Side-chain changes in a nanobody against a Desulfobulbales acylphosphatase

The starting design is a 115-residue nanobody (VHH), numbered sequentially rather than by an antibody scheme. Its structures and outcomes are all predictions, with no measured binding behind them.

Acylphosphatase target: MSAQRMRALVHGQVQGVFFREHTRRQAHALDLRGWVRNRPDGTVETVFEGTPQSVSRMSSWLWLGSPMARVLRVETNEEVIGDLLPSGFEIRF

Starting nanobody: EVQLVESGGGLVQAGESLRLSCAASGSSIATAPAGWYRQPPGKQREGVAAIDILDTTDYAESVKGRFAISKANAKNTVYLQMNSLRPEDTAVYYCKVAANNRGYWGQGTQVTVSS

Predicted structure:
Amino acid sequence: MSAQRMRALVHGQVQGVFFREHTRRQAHALDLRGWVRNRPDGTVETVFEGTPQSVSRMSSWLWLGSPMARVLRVETNEEVIGDLLPSGFEIRF
Amino acid sequence: EVQLVESGGGLVQAGESLRLSCAASGSSIATAPAGWYRQPPGKQREGVAAIDILDTTDYAESVKGRFAISKANAKNTVYLQMNSLRPEDTAVYYCKVAANNRGYWGQGTQVTVSS
């Protein structure tokens, strides 16, 4: 029953293709909490926390992304869990 | 490691149908999200259809109602059924599977639709 928190940075043609909306859908299905945002450099950043299995599945899904996205690379870093995330998954601006 | 081989492409006349297959080996794709992409002549690769971790399907607007993505877990294969083909569907079609914190691509299969 351990939780894992992962931060991912998604590179490619990933903005303006509903990436954030699709990420929230996958996170909800996987019972992950966290958030996703577009960064000014054209990447998508997301933090997600839950069971190691759900985190692993989300990390893999990010390599596909939204249907119209063209994902070139996903960087992941496991984070130490400190402050609580909100009890859901939100799109941040 | 996952290896993907596309097949089922070819030359057809406008209005006809083709079914593309993407056979996976190396590990099961039963829980893996997958997609089909195409690269028309002189253009960049674009998304066509996707199946996500919930098995929800999504399509490019230009193919909605004509194309259908599916998986056959018993055969470890992803399919793209392409109906009512048009010349603008001419492209190399690629399958992608996301698993093991990676994206895996097939080699591509050519689809050519003549008028």

The binder sits across two target helices and a loop. In CDR2, Asp52 and Asp58 form salt bridges with target Arg25, Ile53 rests against target Gln26, Leu30 and Trp61, and Ala50 meets target Pro67. Binder Pro33, Tyr37, Lys96 and Ala98 surround target Leu64, while CDR3 hydrogen-bonds to target Ser60 and Trp63. Each variant is built on and compared with the reference, the best design so far. Changes always refer to the binder.

1. With the starting design as the baseline, p.Asp58Gln + p.Asn101Asp sharply lowers predicted affinity. No reliable pose emerges. Gln58 lacks the charge that paired with target Arg25, and Asp101 puts a charge where Asn bonded to target Ser60 and Trp63. Either could be responsible.

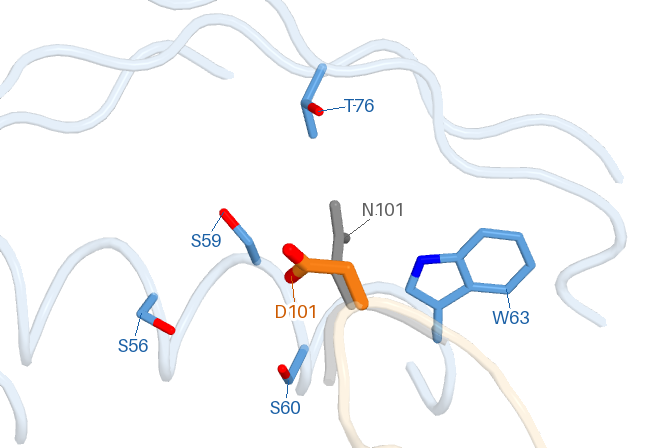
Binder p.Asn101Asp near target Ser60 and Trp63, with the old side chain gray, the new one orange and target residues blue. Dashes in these pictures mark polar contacts in a single prediction; the text counts only contacts that most of the models share.

2. With p.Leu54Phe + p.Gly103Pro introduced, predicted affinity falls. Phe54 extends its contact from target Ala29 to Leu30, and Pro103 settles against target Trp63, which Gly only grazed. Losses elsewhere may outweigh this: binder Asp52 gives up its salt bridge, and Ile53 trades target Gln26 and Trp61 for Arg57.

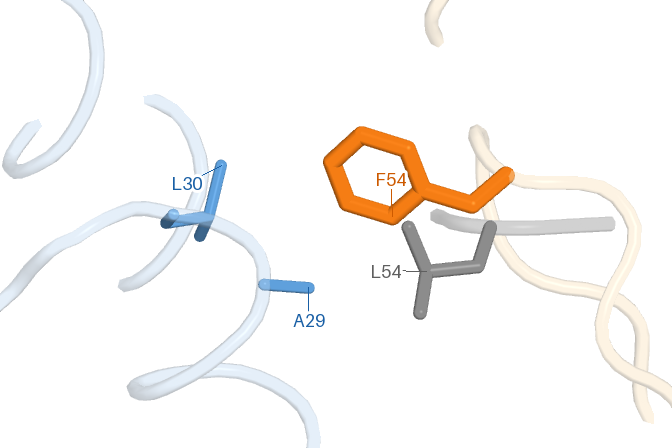
Binder p.Leu54Phe beside target Ala29 and Leu30.

3. Consider p.Ala50Gly + p.Gly103Arg, which is predicted to weaken binding greatly. The complex cannot be modelled with confidence. Gly50 removes the methyl group that met target Pro67, and Arg103 brings a long, charged side chain near target Trp63.

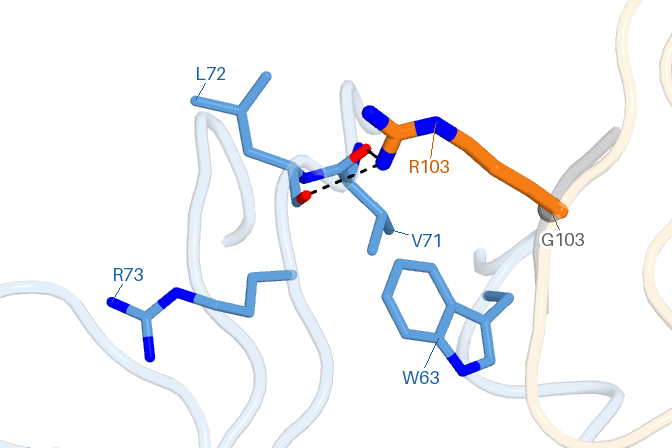
Binder p.Gly103Arg with target Trp63, Val71, Leu72 and Arg73.

4. Variant p.Pro33Leu + p.Asn101Pro behaves in the model as a severely compromised binder. Its placement is uncertain. Leu33 may crowd target Trp61 and Leu64, where Pro fitted, and Pro101 lacks the backbone NH and side-chain amide that Asn offered for hydrogen bonding.

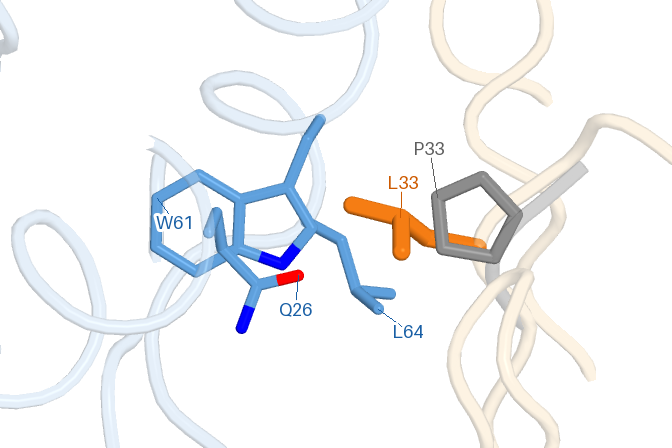
Binder p.Pro33Leu overlaid on the earlier pose, with target Gln26, Trp61 and Leu64.

5. Following p.Ile53Leu + p.Gly103Pro, the modelled complex is more stable. Leu53 keeps Ile's contacts and adds a backbone hydrogen bond to target Gln26, perhaps because branching farther from the backbone permits a closer fit. Pro103 again lies against target Trp63. Binder Thr31 and Gln44 gain hydrogen bonds to target Arg57 and Gln13, respectively. Both changes enter the reference.

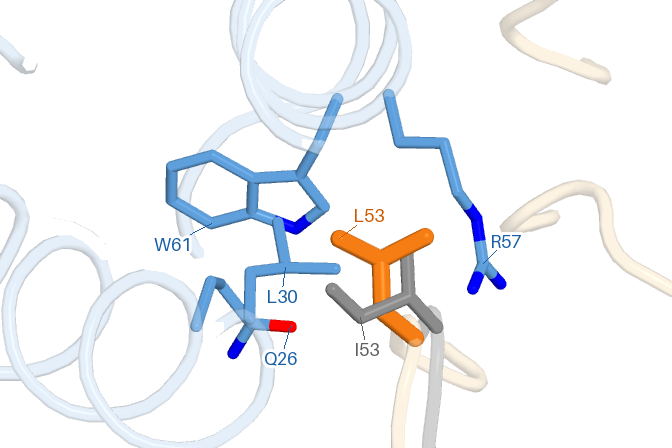
Binder p.Ile53Leu among target Gln26, Leu30, Arg57 and Trp61.

6. As far as predicted binding goes, p.Ala50Val + p.Asp58Tyr is beneficial. Val50 presents a larger nonpolar group to target Pro67. Tyr58 replaces the salt bridge to target Arg25 with a hydrogen bond, and its ring spans target His22 and Pro67. Binder Thr56 also bonds to that arginine. Broader packing plausibly repays the lost charge pair, and both changes are carried forward.

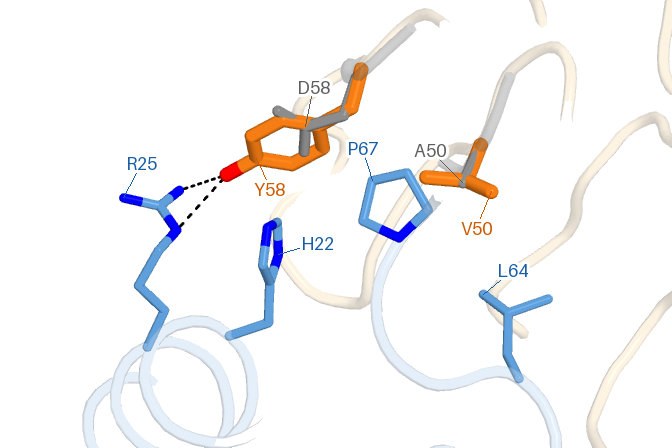
Binder p.Ala50Val + p.Asp58Tyr with target His22, Arg25, Leu64 and Pro67.

7. Against this new baseline, p.Leu54Lys + p.Tyr58Gly lowers predicted affinity. Lys54 still touches target Ala29, but Gly58 loses target His22 and Arg25 and scarcely reaches Pro67. The salt bridge from binder Asp52 also disappears, suggesting a looser CDR2.

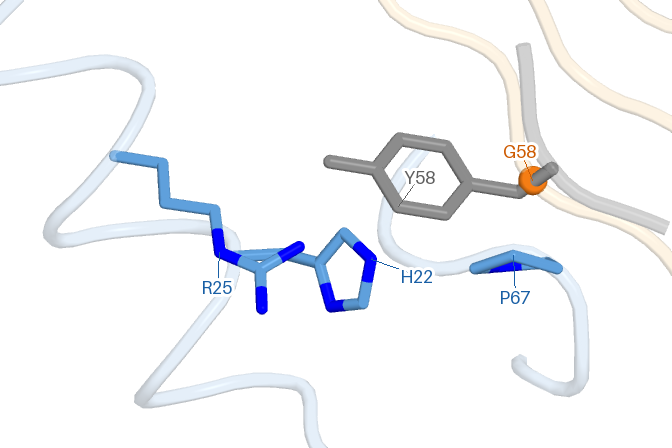
Binder p.Tyr58Gly near target His22, Arg25 and Pro67.

8. With p.Asn100Ser + p.Arg102Ile introduced, computed affinity drops. Ser100 preserves the backbone bond to target Ser60, and Ile102, like Arg, only brushes target Trp63. These contacts do not explain the decline, although binder Ala98 does withdraw from target Trp63 and Leu64.

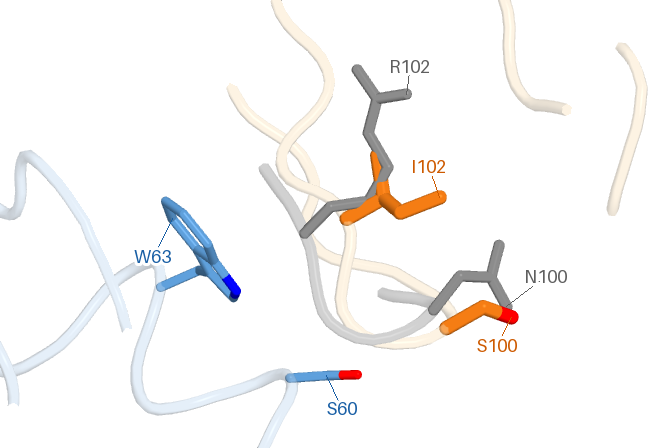
Binder p.Asn100Ser + p.Arg102Ile beside target Ser60 and Trp63.

9. Consider p.Leu53Thr + p.Lys96Arg, which is expected to worsen binding substantially. No dependable pose results. Thr53 is small and polar for the patch at target Leu30 and Trp61, while the bulkier tip of Arg96 may not reproduce Lys's bond to the backbone of target Trp63.

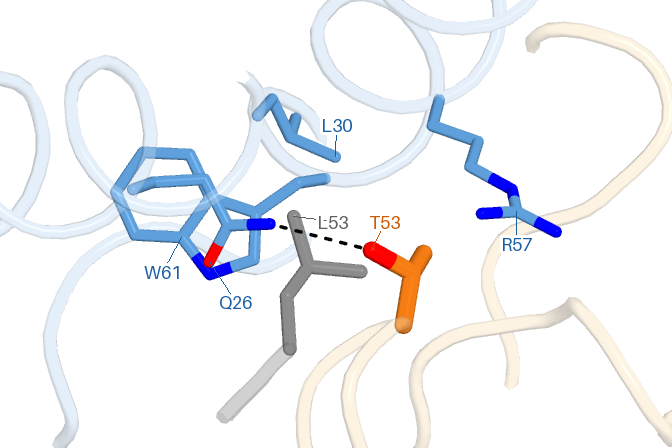
Binder p.Leu53Thr among target Gln26, Leu30, Arg57 and Trp61.

10. Variant p.Tyr58Pro + p.Pro103Asp behaves as a weaker predicted binder. Pro58 retains target Pro67 but loses His22 and Arg25. Asp103 still touches target Trp63, though a carboxylate probably suits that aromatic surface less well than proline's ring.

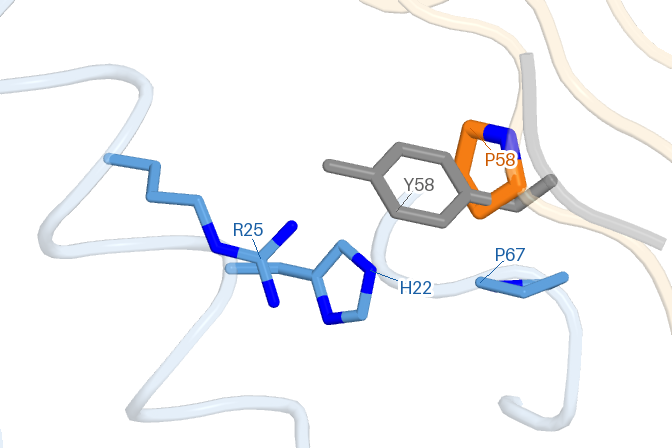
Binder p.Tyr58Pro near target His22, Arg25 and Pro67.

11. Following p.Ala34Met + p.Tyr58Thr, the modelled complex is less stable. Met34 comes no nearer to engaging target Leu64 than Ala did, and binder Pro33 loses that contact. Thr58 keeps only target Pro67, apparently too short to cover His22 as well.

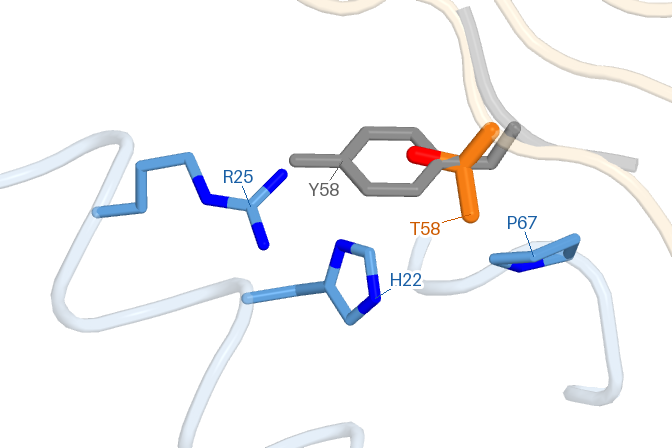
Binder p.Tyr58Thr near target His22, Arg25 and Pro67.

12. For predicted binding, p.Val50Leu + p.Leu54Tyr + p.Asn100Ser + p.Asn101Asp is strongly detrimental. Leu50 extends to target Leu64 and Ser66, and Tyr54 adds target Leu30 and a bond to the Ala29 backbone. However, Ser100 shifts from target Ser60 to Ser56 and Trp63, Asp101 loses all of Asn's hydrogen bonds, and binder Leu53 leaves target Gln26. The added packing seems unable to offset the disrupted bonding.

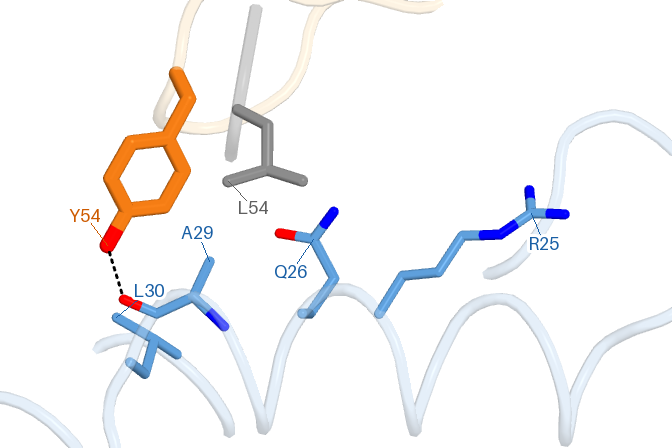
Binder p.Leu54Tyr with target Arg25, Gln26, Ala29 and Leu30.

13. Relative to the reference, p.Leu53Ile + p.Asn100Gln + p.Asn101Pro + p.Pro103Arg greatly lowers predicted affinity. The pose is unresolved. Ile53 bound acceptably in the starting model, so suspicion falls on CDR3, which bonded to target Ser60 and Trp63. Pro101 and Arg103 each appeared in an earlier variant without a reliable pose, but neither is tested alone.

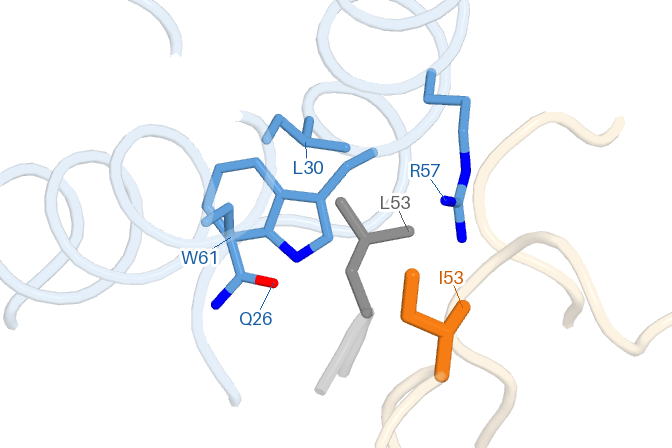
Binder p.Leu53Ile overlaid on the earlier pose, with target Gln26, Leu30, Arg57 and Trp61.

14. With p.Tyr58Asp + p.Pro103Gly restoring two starting residues, predicted affinity falls. Asp58 regains the salt bridge to target Arg25 but gives up His22, and Gly103 makes little contact with target Trp63. The charge pair appears not to compensate for the two missing rings.

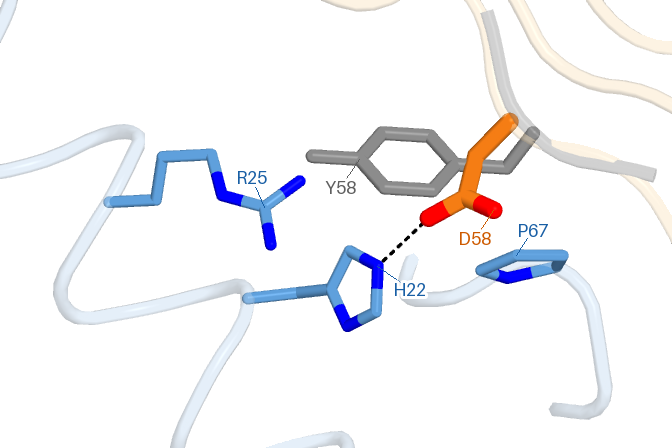
Binder p.Tyr58Asp near target His22, Arg25 and Pro67.

15. Consider p.Gly35Pro + p.Tyr58Thr, which is predicted to impair binding heavily. Pro35 gains contact with target Leu64 as binder Pro33 loses it. Thr58 only skims target His22 and Pro67, and binder Asp52 loses its bond to target Gln26. The drop exceeds that of variant 11, which also has Thr58, hinting that Pro35 distorts the binder's backbone.

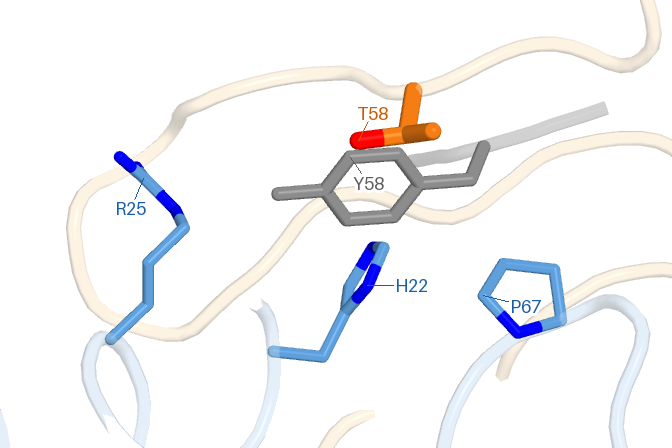
Binder p.Tyr58Thr with target His22, Arg25 and Pro67.

16. Variant p.Pro33Ala + p.Leu54Phe + p.Tyr59Phe + p.Asn101His behaves as an improved binder in the model. His101 keeps the backbone bonds to target Ser60 and Trp63, lies along Ser56, Ser59 and Ser60, and bonds to both the side chain and backbone of Ser56. Phe54 adds target Leu30, and binder Leu53 gains packing and a backbone bond at target Arg57. Ala33 largely releases target Trp61 and Leu64, Phe59 only grazes target Pro67, and binder Asp52 and Thr56 lose target Arg25. His101 is a plausible contributor, but no change is isolated, and Phe54 also occurred in the weaker variant 2. All four are retained.

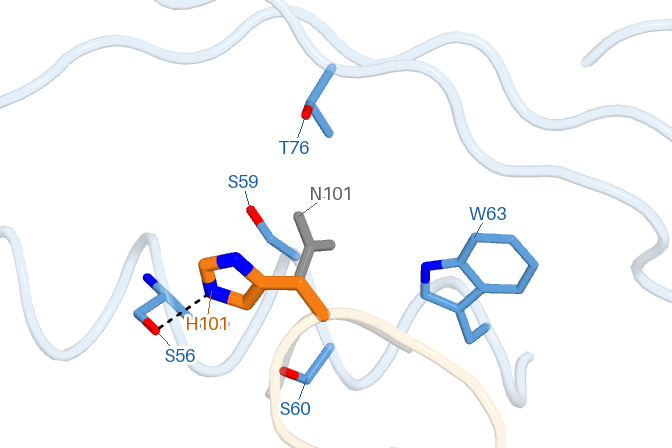
Binder p.Asn101His with target Ser56, Ser59, Ser60 and Trp63.

Variant 16, which includes the changes of variants 5 and 6, is the best design overall. Its interface is confidently modelled, and its predicted binding is far better than that of the start.

Final nanobody: EVQLVESGGGLVQAGESLRLSCAASGSSIATAAAGWYRQPPGKQREGVAVIDLFDTTYFAESVKGRFAISKANAKNTVYLQMNSLRPEDTAVYYCKVAANHRPYWGQGTQVTVSS

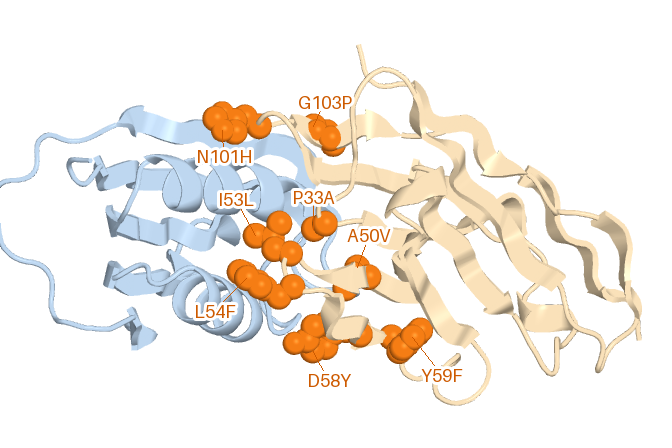
The final complex, with the target pale blue, the binder pale orange and side chains that differ from the start as orange spheres.

The predictions favor nonpolar and aromatic cover of this target, held in place by hydrogen bonds that often involve backbone. In CDR2, they favor Leu53 against target Leu30, Arg57 and Trp61, Val50 against target Leu64 and Pro67, and Tyr58 across target His22 and Pro67, with Phe54 accommodated beside target Ala29. Binder Asp52 bonds to target Gln26, but salt bridges to target Arg25 appear dispensable.

Around target Trp63 and Leu64, the best model retains binder Tyr37, Lys96 and Ala98 and adds the compact ring of Pro103. Position 101 appears to need a hydrogen-bonding residue that is not acidic, with His reaching the target's serine-rich helix face. The predictions disfavor smaller side chains at binder position 58, Asp or Pro at 101, charge at 103 and Pro at 35, although each of these is seen only alongside other changes.